# A nanobody against a DNA repair protein from Allopontixanthobacter

The surface this nanobody covers on its target, a DNA repair protein from Allopontixanthobacter, takes in parts of two helices, a strand and the adjoining loops. Every structure and verdict here is a model's prediction, and none comes from an experiment.

Target: MPLADPRFLTFVRSHFENAREERLHVTYLDSAGHYLADETLATGLTHCAATRARTLFAKAMAADAKGFILAHNHPSGICRPSEDDIRSTDRVRHLAAALDIPLIDHLIVTTAHIYSMQSGRLL

Starting nanobody: QVQLQESGGGLVQAGGSLTLSCAVSGLTGSSNLVGWFRQAPGKEREFVAAIHIFFDQIYYTDSVKGRFTISRDNAKNTVFLQMNSLKPEDTAVYYCAAPRQANIKGLRRPRMYDYWGQGTQVTVSS

Here is the predicted structure of the unmutated complex.
């Protein structure tokens, strides 16, 4: 269970250390939840699912991923999803389901907390 | 700018043991995989073992399974390769390496690694 593993949360945070702008990151997993690959998909305020979906799923297929976890940071420190985060996540979730490579979670990362969009809770 | 430095090489008798260290600095972001490779004279560089710094995911080439153990310290600054039951065919220069982007599918291929140490010689005598 990657989200229950403190090593995974440490790994996720490492991608946003000293980040002054938003970054979108993806971790690809096999059917047992083991790490396959990861990538920073976008830097800056533009992380629209349509802009990055082709790259996200092309990389998923290349890694033989069976699922993936998205993460992005809020430099503001507000550890809550925006309306755009919700809509973008819903779009990615539907595309993922159609391709049978499910979105496991989308995490919002701040210095103090990590918020899980799947559970609706701080981790 | 990832930097890697091997140490711990030397001369050892067949059946003996040796521990190599790879001091690692500058690992950030997706550069979270450290691999060990070796190169015997006149041969191509070959994969030995790899470890993901954050996960308990460890990989070995078949010829070293059960004899070599890869590990890391808690600060993630040093990766170790414990080599037991050494054979003359283990004689090589041993390199640690890290890729710019970690990808398990390519972890056994030297060309997938962007940062390399200088190497440390291991010689196993009969």
């Amino acid at each position: 269970m990657p989200l229950a593993d403190p090593r995974f949360l440490t790994f996720v945070r490492s991608h946003f250390e000293n980040a002054r702008e938003e970054r979108l990151h993806v971790t690809y997993l096999d059917s047992a939840g083991h790490y396959l690959a990861d990538e920073t998909l976008a830097t800056g305020l533009t992380h629209c699912a349509a802009t990055r979906a082709r790259t996200l799923f092309a990389k998923a297929m290349a890694a033989d991923a069976k699922g993936f976890i998205l993460a992005h940071n809020h430099p503001s420190g507000i550890c809550r999803p925006s309306e755009d985060d919700i809509r973008s996540t819903d779009r990615v979730r539907h595309l993922a389901a159609a391709l049978d490579i499910p979105l496991i979670d989308h995490l919002i990362v701040t210095t103090a907390h990590i918020y899980s969009m799947q559970s609706g809770r701080l981790l | 700018q990832v930097q890697l430095q091997e140490s711990g090489g030397g001369l050892v008798q067949a059946g003996g043991s040796l521990t190599l260290s790879c001091a690692v600095s500058g690992l950030t972001g997706s550069s979270n995989l450290v691999g060990w490779f070796r190169q015997a004279p006149g041969k191509e560089r070959e994969f030995v073992a790899a470890i993901h710094i954050f996960f308990d995911q460890i990989y070995y080439t078949d010829s070293v399974k059960g004899r070599f153990t890869i590990s890391r310290d808690n600060a993630k600054n040093t990766v170790f390769l414990q080599m037991n039951s050494l054979k003359p065919e283990d004689t090589a220069v041993y390199y640690c390496a890290a890729p710019r982007q970690a990808n398990i599918k390519g972890l056994r291929r030297p060309r997938m690694y962007d940062y390399w140490g200088q190497g440390t010689q291991v010689t196993v005598s009969s």

Residues are numbered sequentially along each chain, without an antibody numbering scheme. All mutations are in the binder, and each variant builds on the current lead, initially the starting nanobody.

## 1. Positions 54 and 59

What does F54->K/Y59->R do in CDR2? The pair is predicted to be very harmful, leaving no reliable pose. Binder F54 ordinarily rests on the target's T10, F11 and S14, while Y59 has no lasting contact. Putting a charge on that uncharged patch may be the problem, though the arginine could contribute.

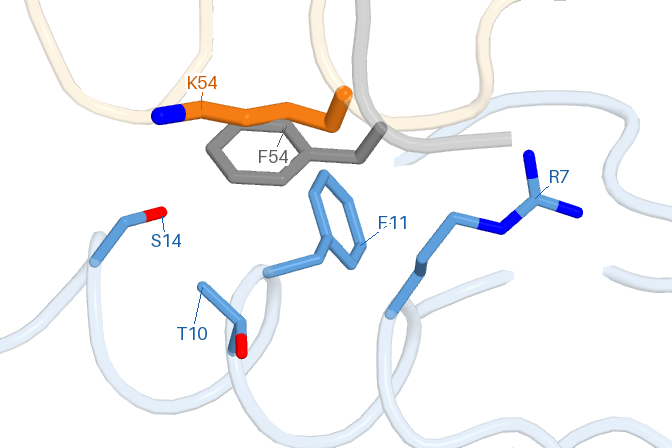
F54->K near target R7, T10, F11 and S14, with the old side chain gray, the new one orange and target residues blue. Only one of the repeated predictions is pictured each time, with dashes for its possible hydrogen bonds; the text follows the consensus of the predictions, so the two can differ.

## 2. Position 29

How does G29->V fare in CDR1? It is predicted to be very helpful and becomes the current lead. Glycine only grazes target S14 and H15, whereas valine settles against H15. Binder H52 and F54 each lose a contact, so packing may not explain everything: replacing glycine could also steady the loop.

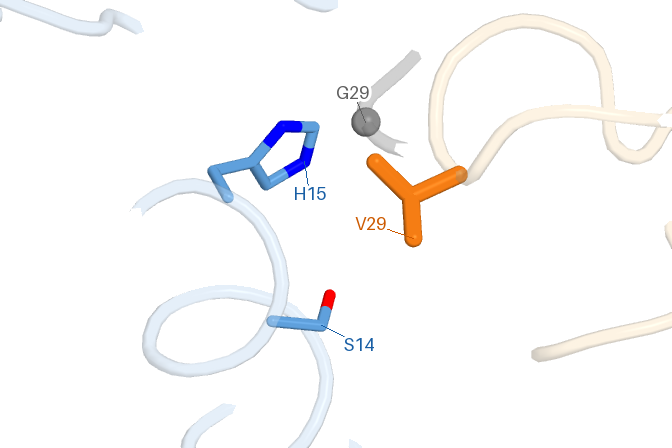
G29->V beside target S14 and H15.

## 3. Positions 29, 55 and 102

What follows from V29->L/F55->L/A102->V? The prediction is that the set is harmful. L29 leaves target H15. L55 in CDR2 keeps target F8, F11 and Y35 but gives up the packing and backbone hydrogen bond with R7. V102 in CDR3 touches target Y35 as alanine does. Binder Q101 also loses its hydrogen bond to target D38, and the blame cannot be divided.

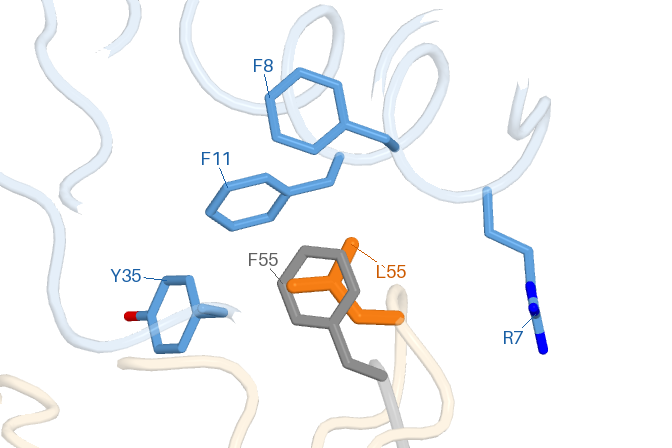
F55->L among target R7, F8, F11 and Y35.

## 4. Positions 29 and 104

What is the effect of V29->P/I104->V? The pair is predicted to be harmless, with no clear gain, so the current lead stays. Proline reaches target S14 as well as H15. In CDR3, V104 preserves isoleucine's packing on target Y35 and L36 and its backbone hydrogen bond with L36, suggesting that the extra carbon is dispensable.

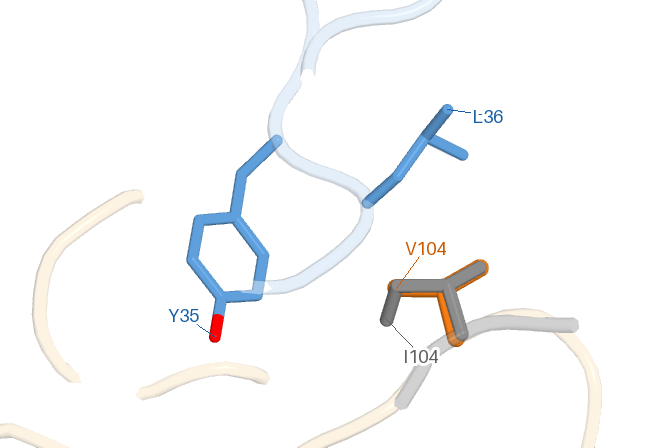
I104->V beside target Y35 and L36.

## 5. Positions 31, 55 and 101

How does S31->I/F55->L/Q101->K compare? This combination is predicted to be helpful, and all three mutations enter the current lead. In CDR3, K101 replaces glutamine's hydrogen bonds to target D38 and E39 with packing and a salt bridge at E39, a plausible but unisolated source of the gain. Position 31 stays clear of the target, and L55 again lets go of R7. Binder H52 and F54 regain target F11 and S14 respectively, while V29 slips off H15.

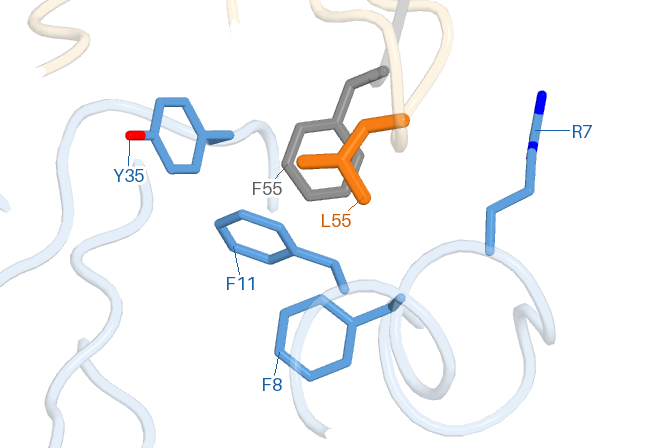
F55->L with target R7, F8, F11 and Y35.

## 6. Positions 52 and 54

What happens with H52->W/F54->M? A very harmful result is predicted, with no dependable pose. In the current lead, H52 lies against target F11 and Y35, and F54 also presses on F11. Tryptophan may crowd this space, or flexible methionine may be a poor substitute for a flat ring.

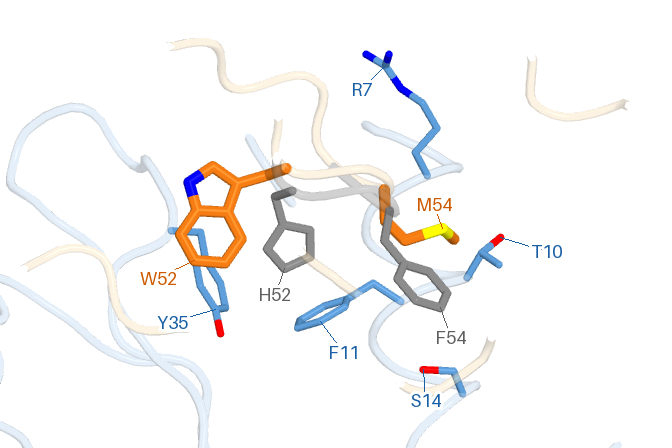
H52->W/F54->M near target R7, T10, F11, S14 and Y35.

## 7. Position 32

What does N32->T do in CDR1? It is predicted to be harmless but no improvement, and is not kept. Asparagine brushes target F11 and D38, while threonine packs against F11. That extra contact apparently adds little.

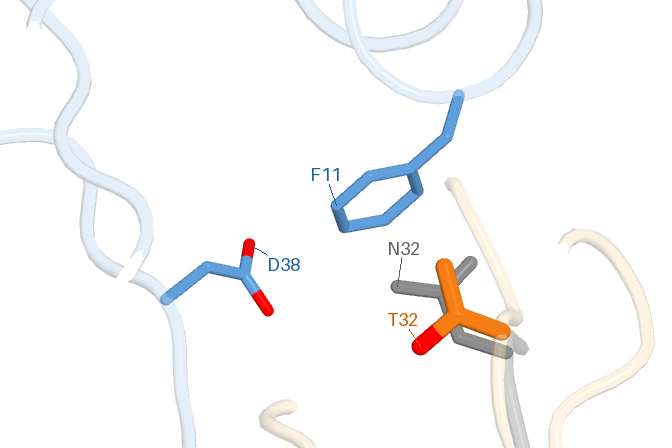
N32->T beside target F11 and D38.

## 8. Position 104

How does I104->L fare? The model predicts that it is very harmful. Leucine keeps the same contacts with target Y35 and L36, so these do not explain the drop. Elsewhere, binder L55 loses target F11 as N32 gains it. Isoleucine and valine both branch at the beta carbon, which favors an extended backbone and may suit pairing with the target's strand.

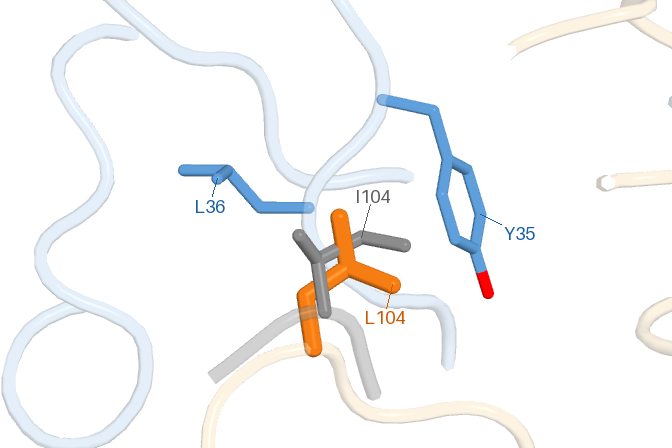
I104->L beside target Y35 and L36.

## 9. Positions 55 and 104

What comes of L55->M/I104->S? Together they are predicted to be very harmful, and the model finds no convincing pose. Serine removes the branched, nonpolar group that covers target Y35 and L36, which probably matters. Methionine may also sit less well than leucine among target F8, F11 and Y35.

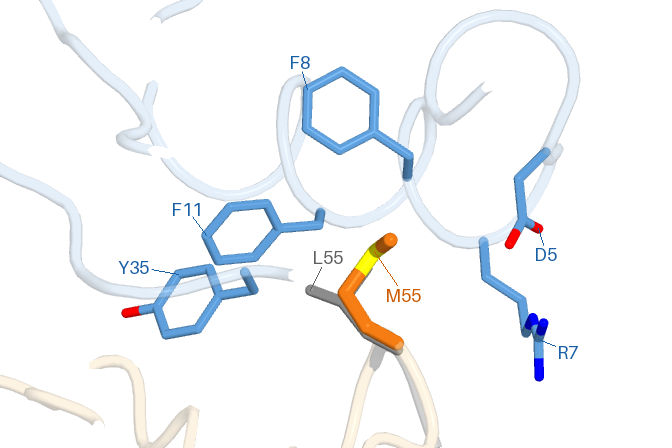
L55->M near target D5, R7, F8, F11 and Y35.

## 10. Positions 54 and 105

What is the effect of F54->L/K105->V? This variant is predicted to be harmful. L54 holds target F11 but no longer spans T10 and S14. In CDR3, V105 touches target A63 at the expense of lysine's salt bridge with D64 and hydrogen bond to the A62 backbone. Either loss could account for the decline.

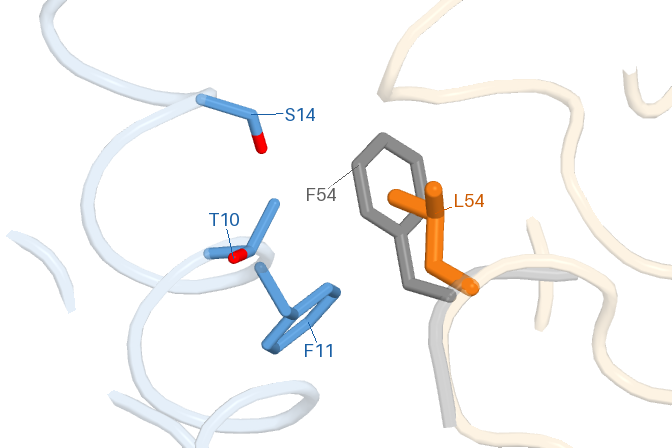
F54->L against target T10, F11 and S14.

## 11. Positions 54, 55 and 102

How does F54->L/L55->W/A102->G compare? The trio is predicted to be very harmful. L54 again loses target T10 and S14, although it and W55 both reach R7. G102 hardly meets target Y35, where alanine both packs and forms a backbone hydrogen bond. Binder R72 also approaches the like-charged target R7, and K105 loses its salt bridge, suggesting a wider shift in fit.

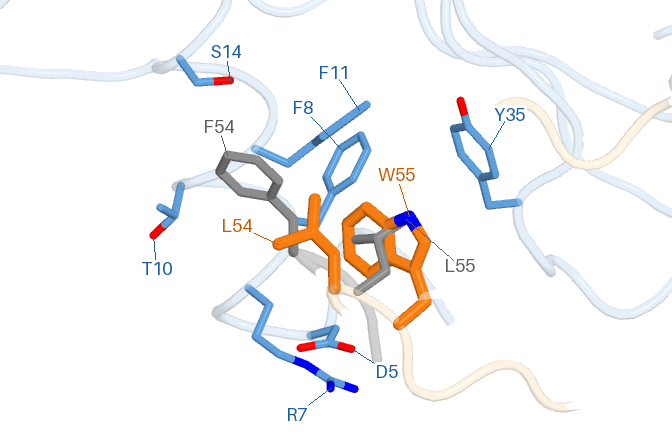
F54->L/L55->W near target D5, R7, F8, T10, F11, S14 and Y35.

## 12. Positions 55 and 102

What does L55->Q/A102->Y do? The predicted effect is very harmful, with no trustworthy pose. Glutamine would bring a polar amide into the target's aromatic cluster of F8, F11 and Y35. Tyrosine may also be too large for the spot where alanine nestles against Y35.

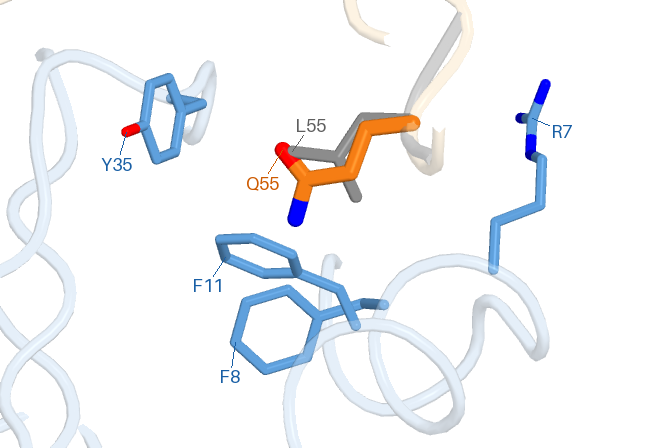
L55->Q on the earlier design's pose, with target R7, F8, F11 and Y35.

## 13. Position 57

What happens with Q57->D in CDR2? The mutation is predicted to be harmful. Glutamine lies along target H34 and Y35 and hydrogen-bonds to the Y35 backbone, whereas aspartate only skims Y35. Being shorter and unable to donate a hydrogen bond, it probably cannot do the same job. Binder K105 also loses its bond to target A62.

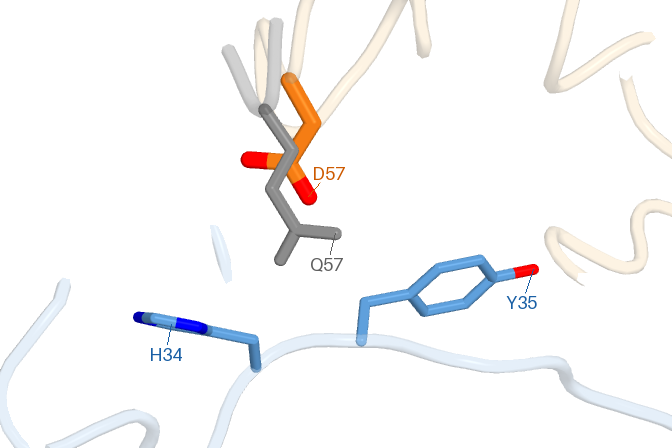
Q57->D beside target H34 and Y35.

## 14. Positions 57 and 105

What follows from Q57->L/K105->P? In the prediction, this pair is harmful. L57 still touches target Y35 but loses H34 and the hydrogen bond. P105 packs on target L36 and A63 in place of lysine's bonds to A62 and D64. Nonpolar contact seems a poor trade for these polar links, though the two mutations cannot be judged separately.

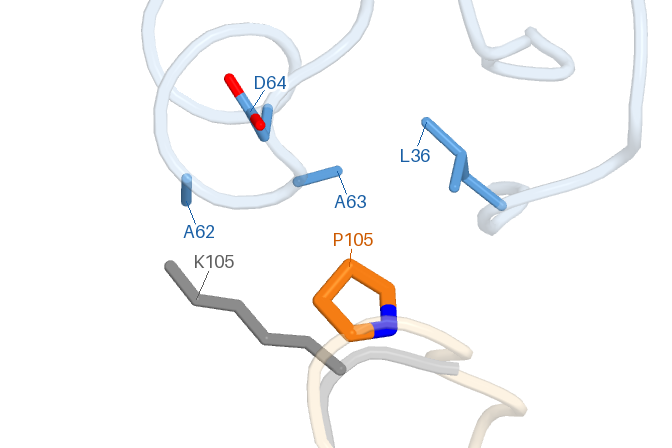
K105->P near target L36, A62, A63 and D64.

## 15. Positions 103 and 104

How does N103->L/I104->V fare in CDR3? The pair is predicted to be helpful and joins the current lead. Asparagine scarcely reaches target L36, while leucine finds a nonpolar partner in A63. V104 retains isoleucine's contacts, and binder N32, L55 and K105 add packing on target F11, R7 and D64 respectively. The new A63 contact may help, but L103 is never tested alone.

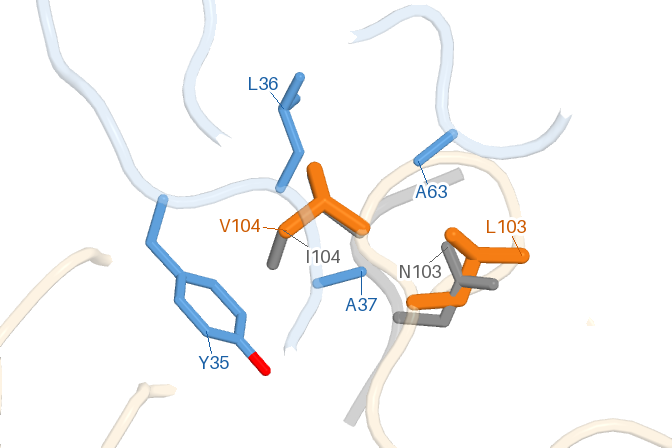
N103->L/I104->V near target Y35, L36, A37 and A63.

## 16. Positions 55 and 59

What comes of L55->I/Y59->R? The variant is predicted to be very harmful and yields no credible pose. Isoleucine's different branching may disturb leucine's fit against target R7, F8, F11 and Y35. Binder Y59 only grazes Y35, yet both variants carrying R59 lose their pose, so arginine is also suspect.

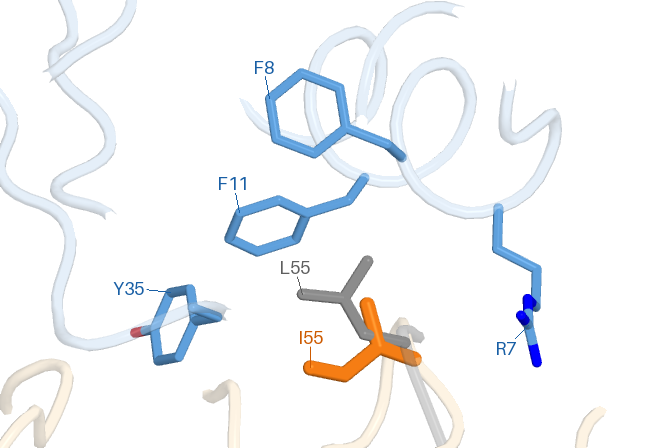
L55->I on the earlier design's pose, with target R7, F8, F11 and Y35.

## The resulting design

Variant 15 is the best overall, carrying G29->V/S31->I/F55->L/Q101->K/N103->L/I104->V. It is predicted to be far better than the start, with a confidently modelled interface.

Final nanobody: QVQLQESGGGLVQAGGSLTLSCAVSGLTVSINLVGWFRQAPGKEREFVAAIHIFLDQIYYTDSVKGRFTISRDNAKNTVFLQMNSLKPEDTAVYYCAAPRKALVKGLRRPRMYDYWGQGTQVTVSS

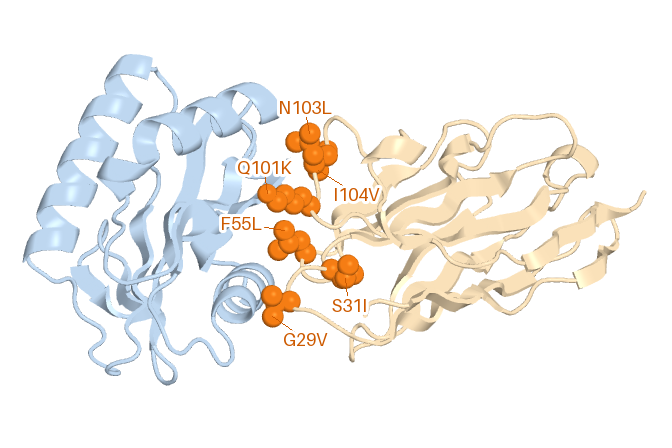
The final complex, with the target pale blue, the binder pale orange and side chains that differ from the start as orange spheres.

## What this target wants

The predictions favor close packing around the target's F8, F11 and Y35, using binder H52, F54, a hydrophobic leucine at 55 and a small alanine at 102. Along the target's Y35 and L36, they favor hydrogen-bonding glutamine at 57 and beta-branched valine or isoleucine at 104.

Around the edge, the best modelled design pairs binder K101 with target E39, K105 with D64 and D56 with R7, and sets nonpolar L103 against A63. Valine is clearly preferred to glycine at binder position 29.

The predictions argue most directly against leucine at 104 and aspartate at 57. With less certainty, since these mutations come in combinations, they also discourage replacing F54 or K105, making 55 polar, adding much bulk at 52 or 102, and placing arginine at 59.